Substitutions in a nanobody against a bacterial flavodoxin-like domain-containing protein

The target is a bacterial flavodoxin-like domain-containing protein: MSNQSIKIIYASTSGNVEVVCDTVAEFLKEKGIESELFRSEQTSIDLIRENSLFLFATSTWENGTLNPFYMKLYKEMNELDLTGKRAGFIGLGDIRYEPVLFCAGLDVLKKRFTEKGGEEIHVNLKLNGDPYEFLDTVVKIWVDNFIKVLNKENDSKK

The starting binder is a nanobody, numbered sequentially rather than by an antibody scheme: EVQLVESGGGLVQAGGSLRLSCAASGFTFENNVFTWYRQAPGKEREWVAAILDGDNITYADSVKGRFTISRDNSKNTVYLQMNSLKPEDTAVYYCNVAILYLFTVKSTYWGQGTQVTVSS

Computed backbone of the complex, before any changes:
């Protein structure tokens, strides 16, 4: 139905977030859904302004903070009205810390997006540690559910 | 304490069938992803099939159409029905659970494994 592709914007320090996002894009393609990947630190805010469907992905930085690679976009979102924009959210963290801090950097980004009028369209995917054992299992199941939610919302808006 | 106990492995002729069971205890048997993995000697462990619920199942390409994963929440047990077995299926099979809260992976646990041997 929609002519728009999913814009996947990610911050990856060690490469783990990138691996997850590459895998998500591959699963989307298998289901006939177009997507395009962007590094957050190399992304113009115009990408967000001019598009309406996103996946935001990041690891959590020291002490539960937003990954610095997202800081530019995070600040620029404060100047936008994100009404009509929809997004899913993917976080990597380390549960050895308290659950409140687990993937807290993602929560910072999500809070800004929703406060500016954006819609969170699916439960977040939050992974602990090395993602490789989850790629074909938890991640694939999450993507399948994300697609189901997206299809239901698209149908209800017709 | 979380425990996973696999059973049902054994020796079988090529073309035969086995049903593996993974009995689980020590957690709420909902909102968790169970995965069967296998490891052949000298090879890396690989995923085989995963289940969240009856609508959310995925299989490795090498087993699609031959293996079926299922779960019975009343018995706290996950099954792997393995049909049309090949010598290449020979491995130790492990049950794994990823305990989730709203698709947040909180923790994972492994069973000790059960041997499956398929003779030619």

All structures and changes in binding described here are computed, not measured.

The first variant carries T58I in CDR2, where the binder's Thr58 rests against target Lys140 and Ile141. The binder bearing T58I is predicted to outperform the starting sequence. Ile58 keeps both contacts and adds target Thr137, probably because a larger, nonpolar side chain covers this patch more fully. Elsewhere, binder Asn56 and Phe103 gain contacts, while binder Tyr37 loses its hydrogen bond to the backbone of target Glu133. This variant becomes the parent sequence.

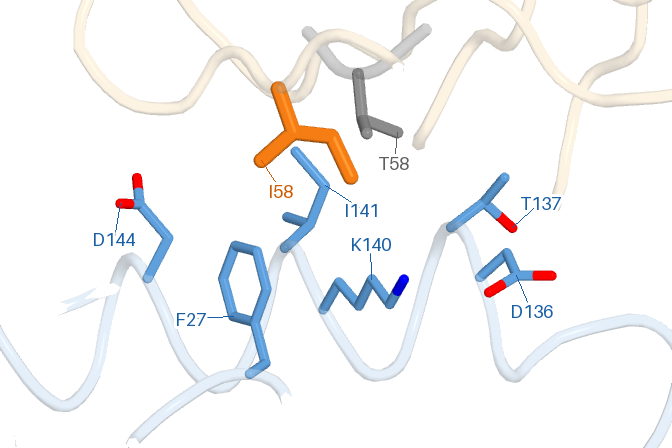
T58I near target Thr137, Lys140 and Ile141, with the old side chain in gray, the new one in orange and target residues in blue. These views use one predicted model apiece and draw its polar contacts as dashes; the text follows the consensus of the predictions, so the two can differ.

V33L/A98V changes CDR1 Val33, which contacts target Val138 and Ile141, and CDR3 Ala98, which only grazes Val138. As far as predicted binding goes, the pair is strongly beneficial. Leu33 now also reaches target Thr137, and Val98 sits against target Phe134 and Val138. The added hydrophobic bulk likely fills space along the target helix, although neither substitution can be credited alone. Binder Leu52 eases off target Ile141, and binder Asn56 gives up its newly gained contacts. Both substitutions join the parent sequence.

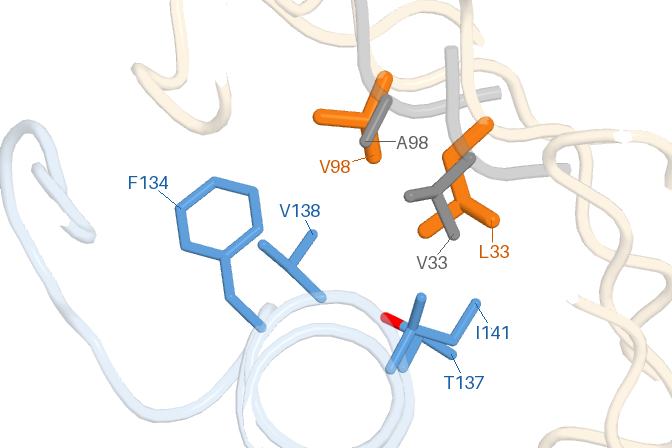
V33L/A98V beside target Phe134, Thr137, Val138 and Ile141.

N56H/F103R alters CDR2 and CDR3. Binder Asn56 touches target Ile141 and hydrogen-bonds to Asn145. Binder Phe103 lies among target Val123, Leu125, Ile141 and Trp142, with a backbone hydrogen bond to Lys126. As a result of these substitutions, much of the predicted affinity is lost. The variant cannot be placed reliably on the target. Putting a charged arginine in a hydrophobic pocket is a plausible cause, but His56 may contribute.

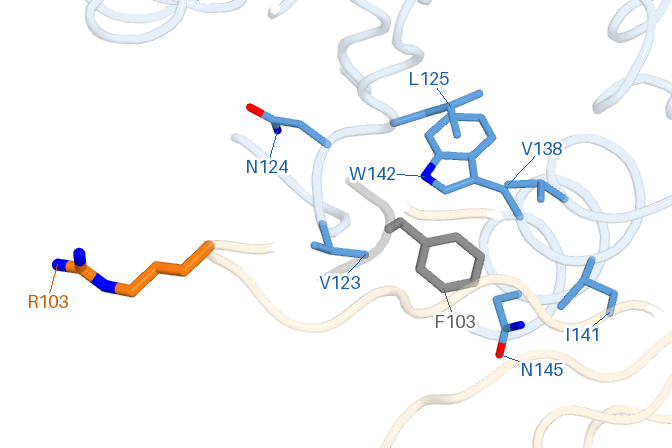
F103R, overlaid on the parent's pose, among target Val123, Leu125, Ile141 and Trp142.

L102F replaces CDR3 Leu102, which only brushes target Val123 and Asn124. With this substitution, the binder is expected to be on par with the parent sequence. Phe102 makes the same marginal contacts, so the ring appears to find no extra surface to cover. The parent keeps leucine.

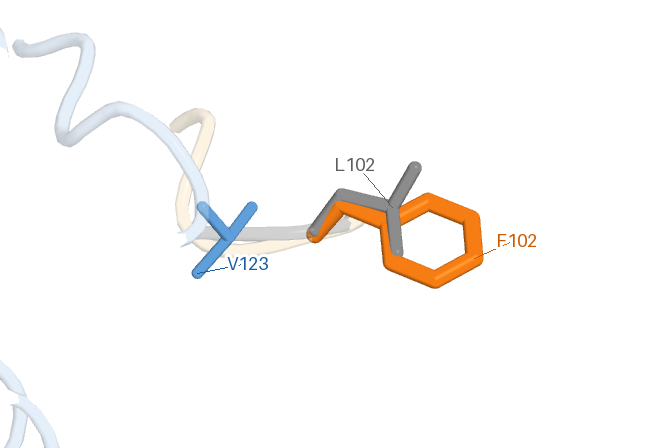
L102F next to target Val123.

L100W enlarges CDR3 Leu100, a residue in faint contact with target Val138. The binder carrying it falls far short of the parent sequence in predicted binding. Trp100 does lie more fully against Val138, so the contacts do not explain the drop. The bulky indole may be hard for the loop to accommodate.

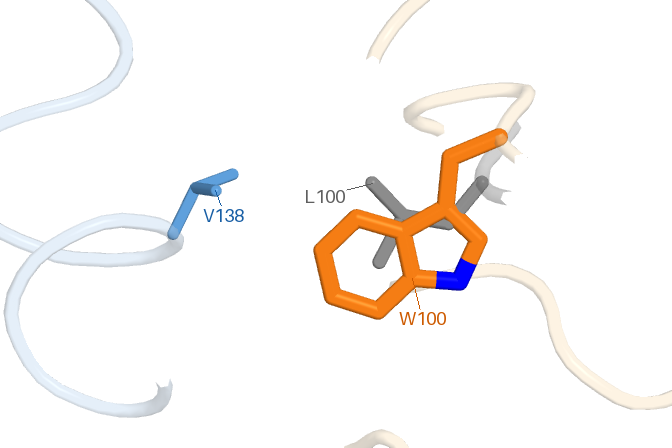
L100W next to target Val138.

N56Q lengthens the binder side chain that touches target Ile141 and hydrogen-bonds to Asn145. Predicted affinity after N56Q is reduced relative to the parent sequence. Gln56 preserves both interactions, but binder Thr108 loses contact with target Phe134. The extra methylene may force a small shift in the binder to keep the amide in place.

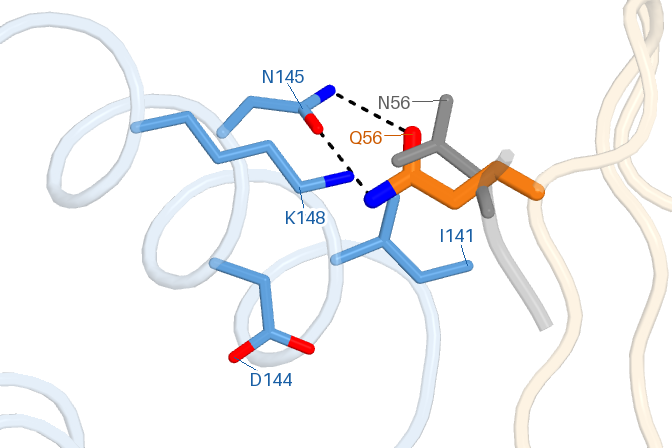
N56Q with target Ile141, Asp144, Asn145 and Lys148.

L102I returns to binder Leu102, at the fringe of target Val123 and Asn124. The binder bearing L102I is predicted to underperform the parent sequence by a wide margin, and no dependable bound structure emerges. The sparse contacts of leucine do not account for this. Since phenylalanine is tolerated, the cause may be isoleucine's branching next to the backbone, which restricts the shapes a loop can take.

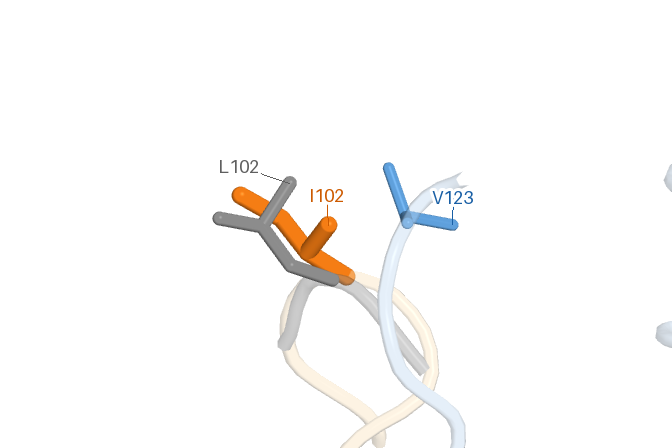
L102I next to target Val123.

L33Y/T104D replaces binder Leu33, which lies on target Thr137, Val138 and Ile141, and CDR3 Thr104, which lies on target Phe102 and Lys126. For modelled binding, the combination is severely detrimental compared with the parent sequence. Its position on the target is uncertain. Tyrosine may be too large for the space against the helix, and aspartate may pay a penalty for burying its charge, even near a lysine. The two effects cannot be separated.

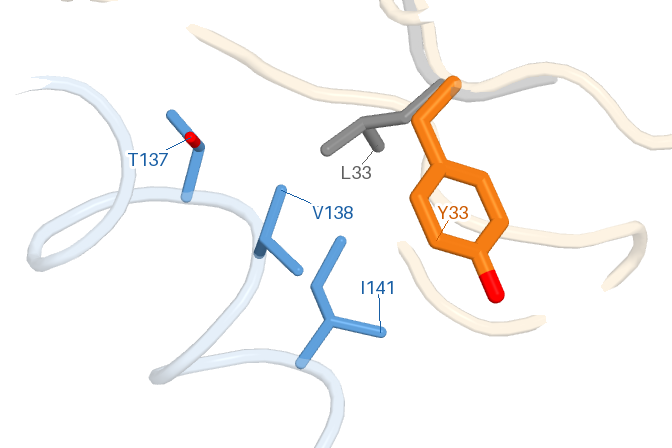
L33Y, overlaid on the parent's pose, with target Thr137, Val138 and Ile141.

F103H changes only the binder ring held by target Val123, Leu125, Ile141 and Trp142. As a result, predicted affinity falls far below that of the parent sequence, with no convincing bound arrangement. Histidine is aromatic but smaller and more polar than phenylalanine. This suggests that the pocket needs a hydrophobic occupant, which also fits the earlier variant containing Arg103.

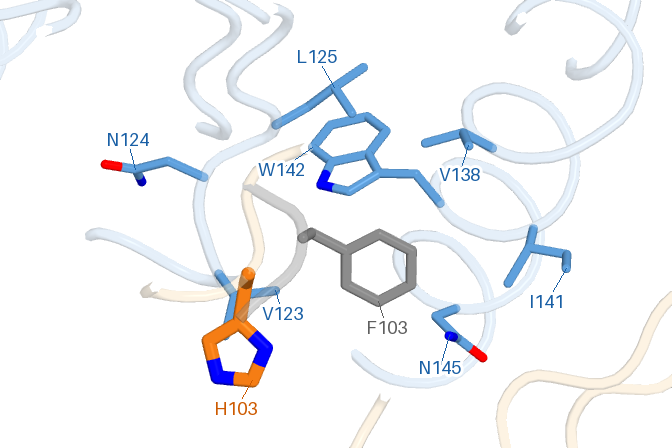
F103H among target Val123, Leu125, Ile141 and Trp142.

N56R/T104F enlarges binder Asn56, the partner of target Ile141 and Asn145, and binder Thr104, the neighbor of target Phe102 and Lys126. This variant is expected to be a much poorer binder than the parent sequence. Its modelled complex is too uncertain to read contacts from. Arginine may be too long for a site where even glutamine is unfavorable, or phenylalanine may crowd its neighbors. Either or both could be responsible.

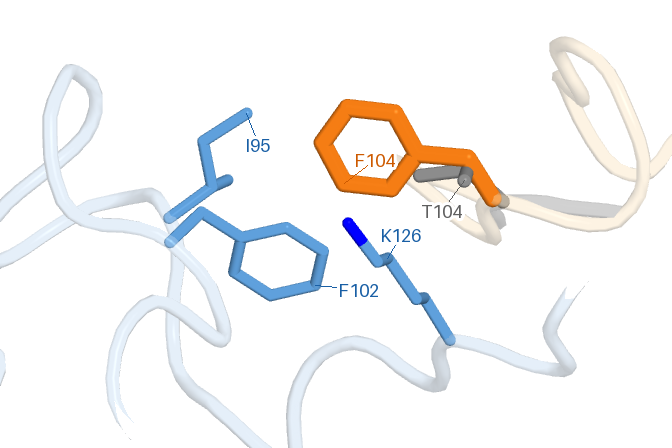
T104F with target Ile95, Phe102 and Lys126.

L102G removes the side chain of binder Leu102, which skims target Val123 and Asn124. The binder carrying it outperforms the parent sequence in predicted binding. Gly102 retains only a light touch on Val123, and binder Thr108 leaves target Phe134, so new contacts do not explain the gain. Glycine may let the loop turn more easily just before binder Phe103, a reading consistent with both the tolerated phenylalanine and the disfavored isoleucine. L102G enters the parent sequence.

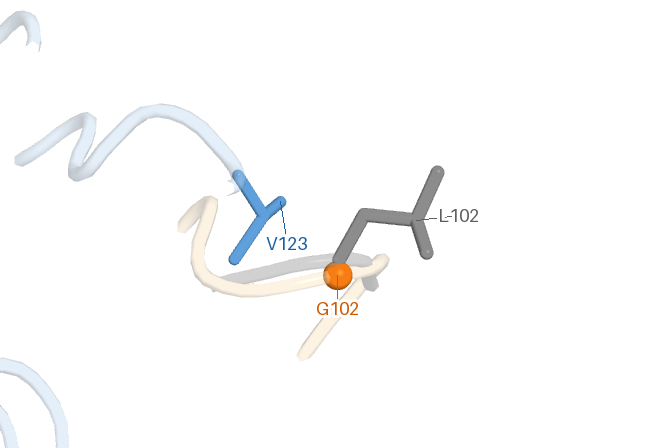
L102G next to target Val123.

D55E extends CDR2 Asp55, whose backbone hydrogen-bonds to target Lys148. Predicted affinity after D55E is essentially unchanged. Glu55 lacks that bond and barely reaches Lys148, and binder Val105 loses its contact with target Val138. The hydrogen bond may be worth little because water competes for it. The parent keeps Asp55.

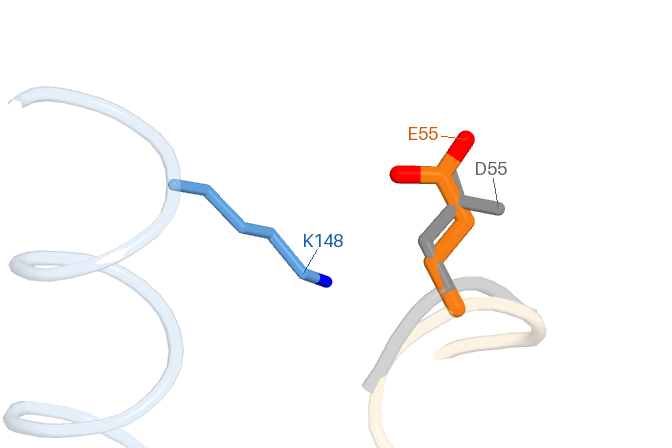
D55E next to target Lys148.

L52W replaces CDR2 Leu52, which at this stage just reaches target Ile141. The binder bearing L52W is predicted to perform far worse than the parent sequence. Trp52 is no more engaged with Ile141 than leucine is, leaving the loss unexplained by target contacts. Crowding within the binder's own loops is one possibility.

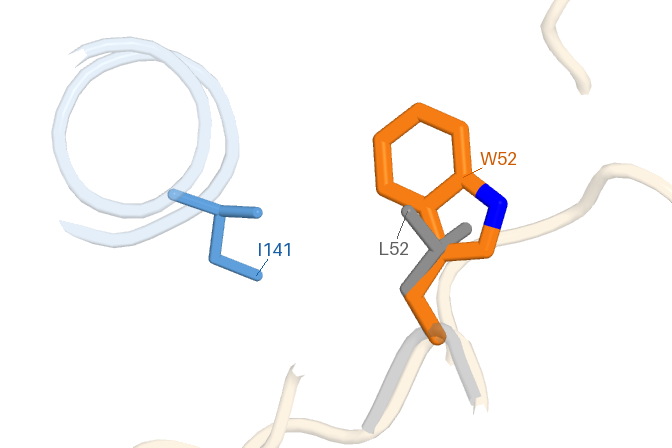
L52W next to target Ile141.

A50V adds bulk at CDR2 Ala50, now only lightly in touch with target Thr137. As far as computed binding goes, A50V is neutral. Val50 presses against Thr137, while binder Leu52 and Phe103 pick up target Ile141 and Val138, respectively. However, binder Trp47 loses Thr137 and binder Ile58 loses Ile141, so packing seems to be redistributed without net benefit. The parent keeps Ala50.

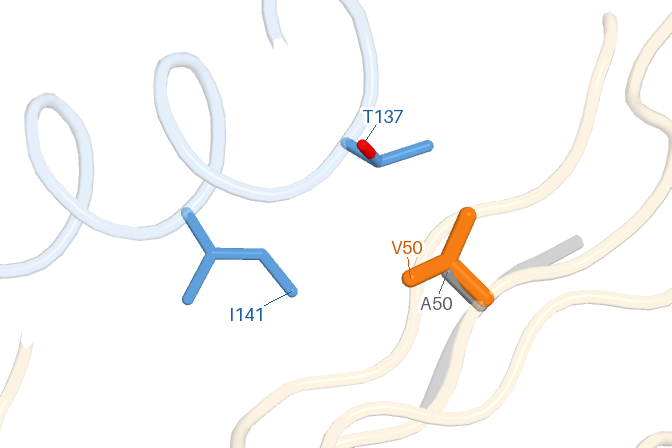
A50V with target Thr137 and Ile141.

K106L removes the charge of CDR3 Lys106, which has no consistent contact with the target. Predicted affinity is neither clearly gained nor lost as a result. Leu106 forms a backbone hydrogen bond to target Asn128, but its side chain finds nothing on the target to rest against, which may be why the swap matters little. The parent keeps Lys106.

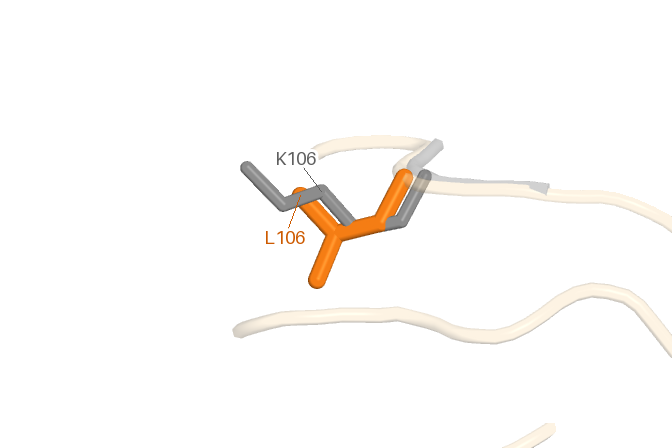
K106L in the binder, with no target residue close enough to draw.

The best design overall is V33L/T58I/A98V/L102G, which has a confidently modelled interface and is predicted to bind far better than the starting nanobody: EVQLVESGGGLVQAGGSLRLSCAASGFTFENNLFTWYRQAPGKEREWVAAILDGDNIIYADSVKGRFTISRDNSKNTVYLQMNSLKPEDTAVYYCNVVILYGFTVKSTYWGQGTQVTVSS

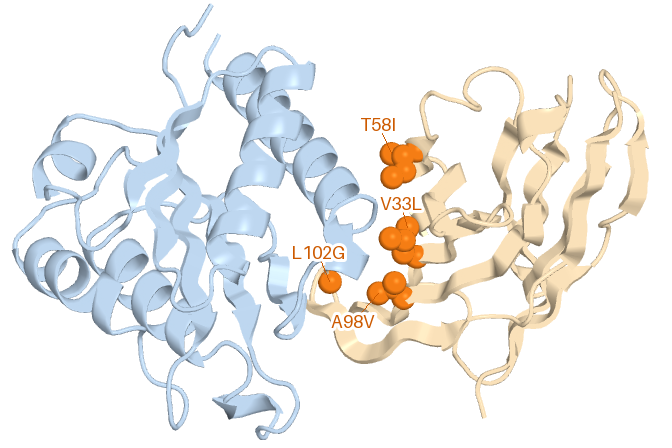
The final complex, with the target in pale blue, the binder in pale orange and the side chains that differ from the start as orange spheres.

The predictions favor a binder that covers the target's helical face at Phe134, Val138 and Ile141, along with adjacent Thr137, using medium-sized aliphatic side chains. Binder Ile58 and the Leu33/Val98 pair supply these, supported by Thr35, Trp47 and Val105. They also favor a hydrophobic ring at binder position 103, seated among target Val123, Leu125, Ile141 and Trp142, while the backbones of binder Phe103 and Val105 pair with that of target Lys126. Glycine is the preferred residue of those tried at binder position 102. At binder position 56, the short amide of asparagine is favored for the hydrogen bond to target Asn145.

The predictions argue against a polar side chain at binder position 103, isoleucine at 102, a longer side chain at 56 and tryptophan at 52 or 100. Tyrosine at 33 and aspartate or phenylalanine at 104 are also suspect, though each appears only alongside another substitution. Binder positions 50, 55 and 106 tolerate the substitutions tried without benefiting. Overall, the modelled interface favors modest nonpolar additions against the helix and, apparently, backbone freedom just before binder Phe103.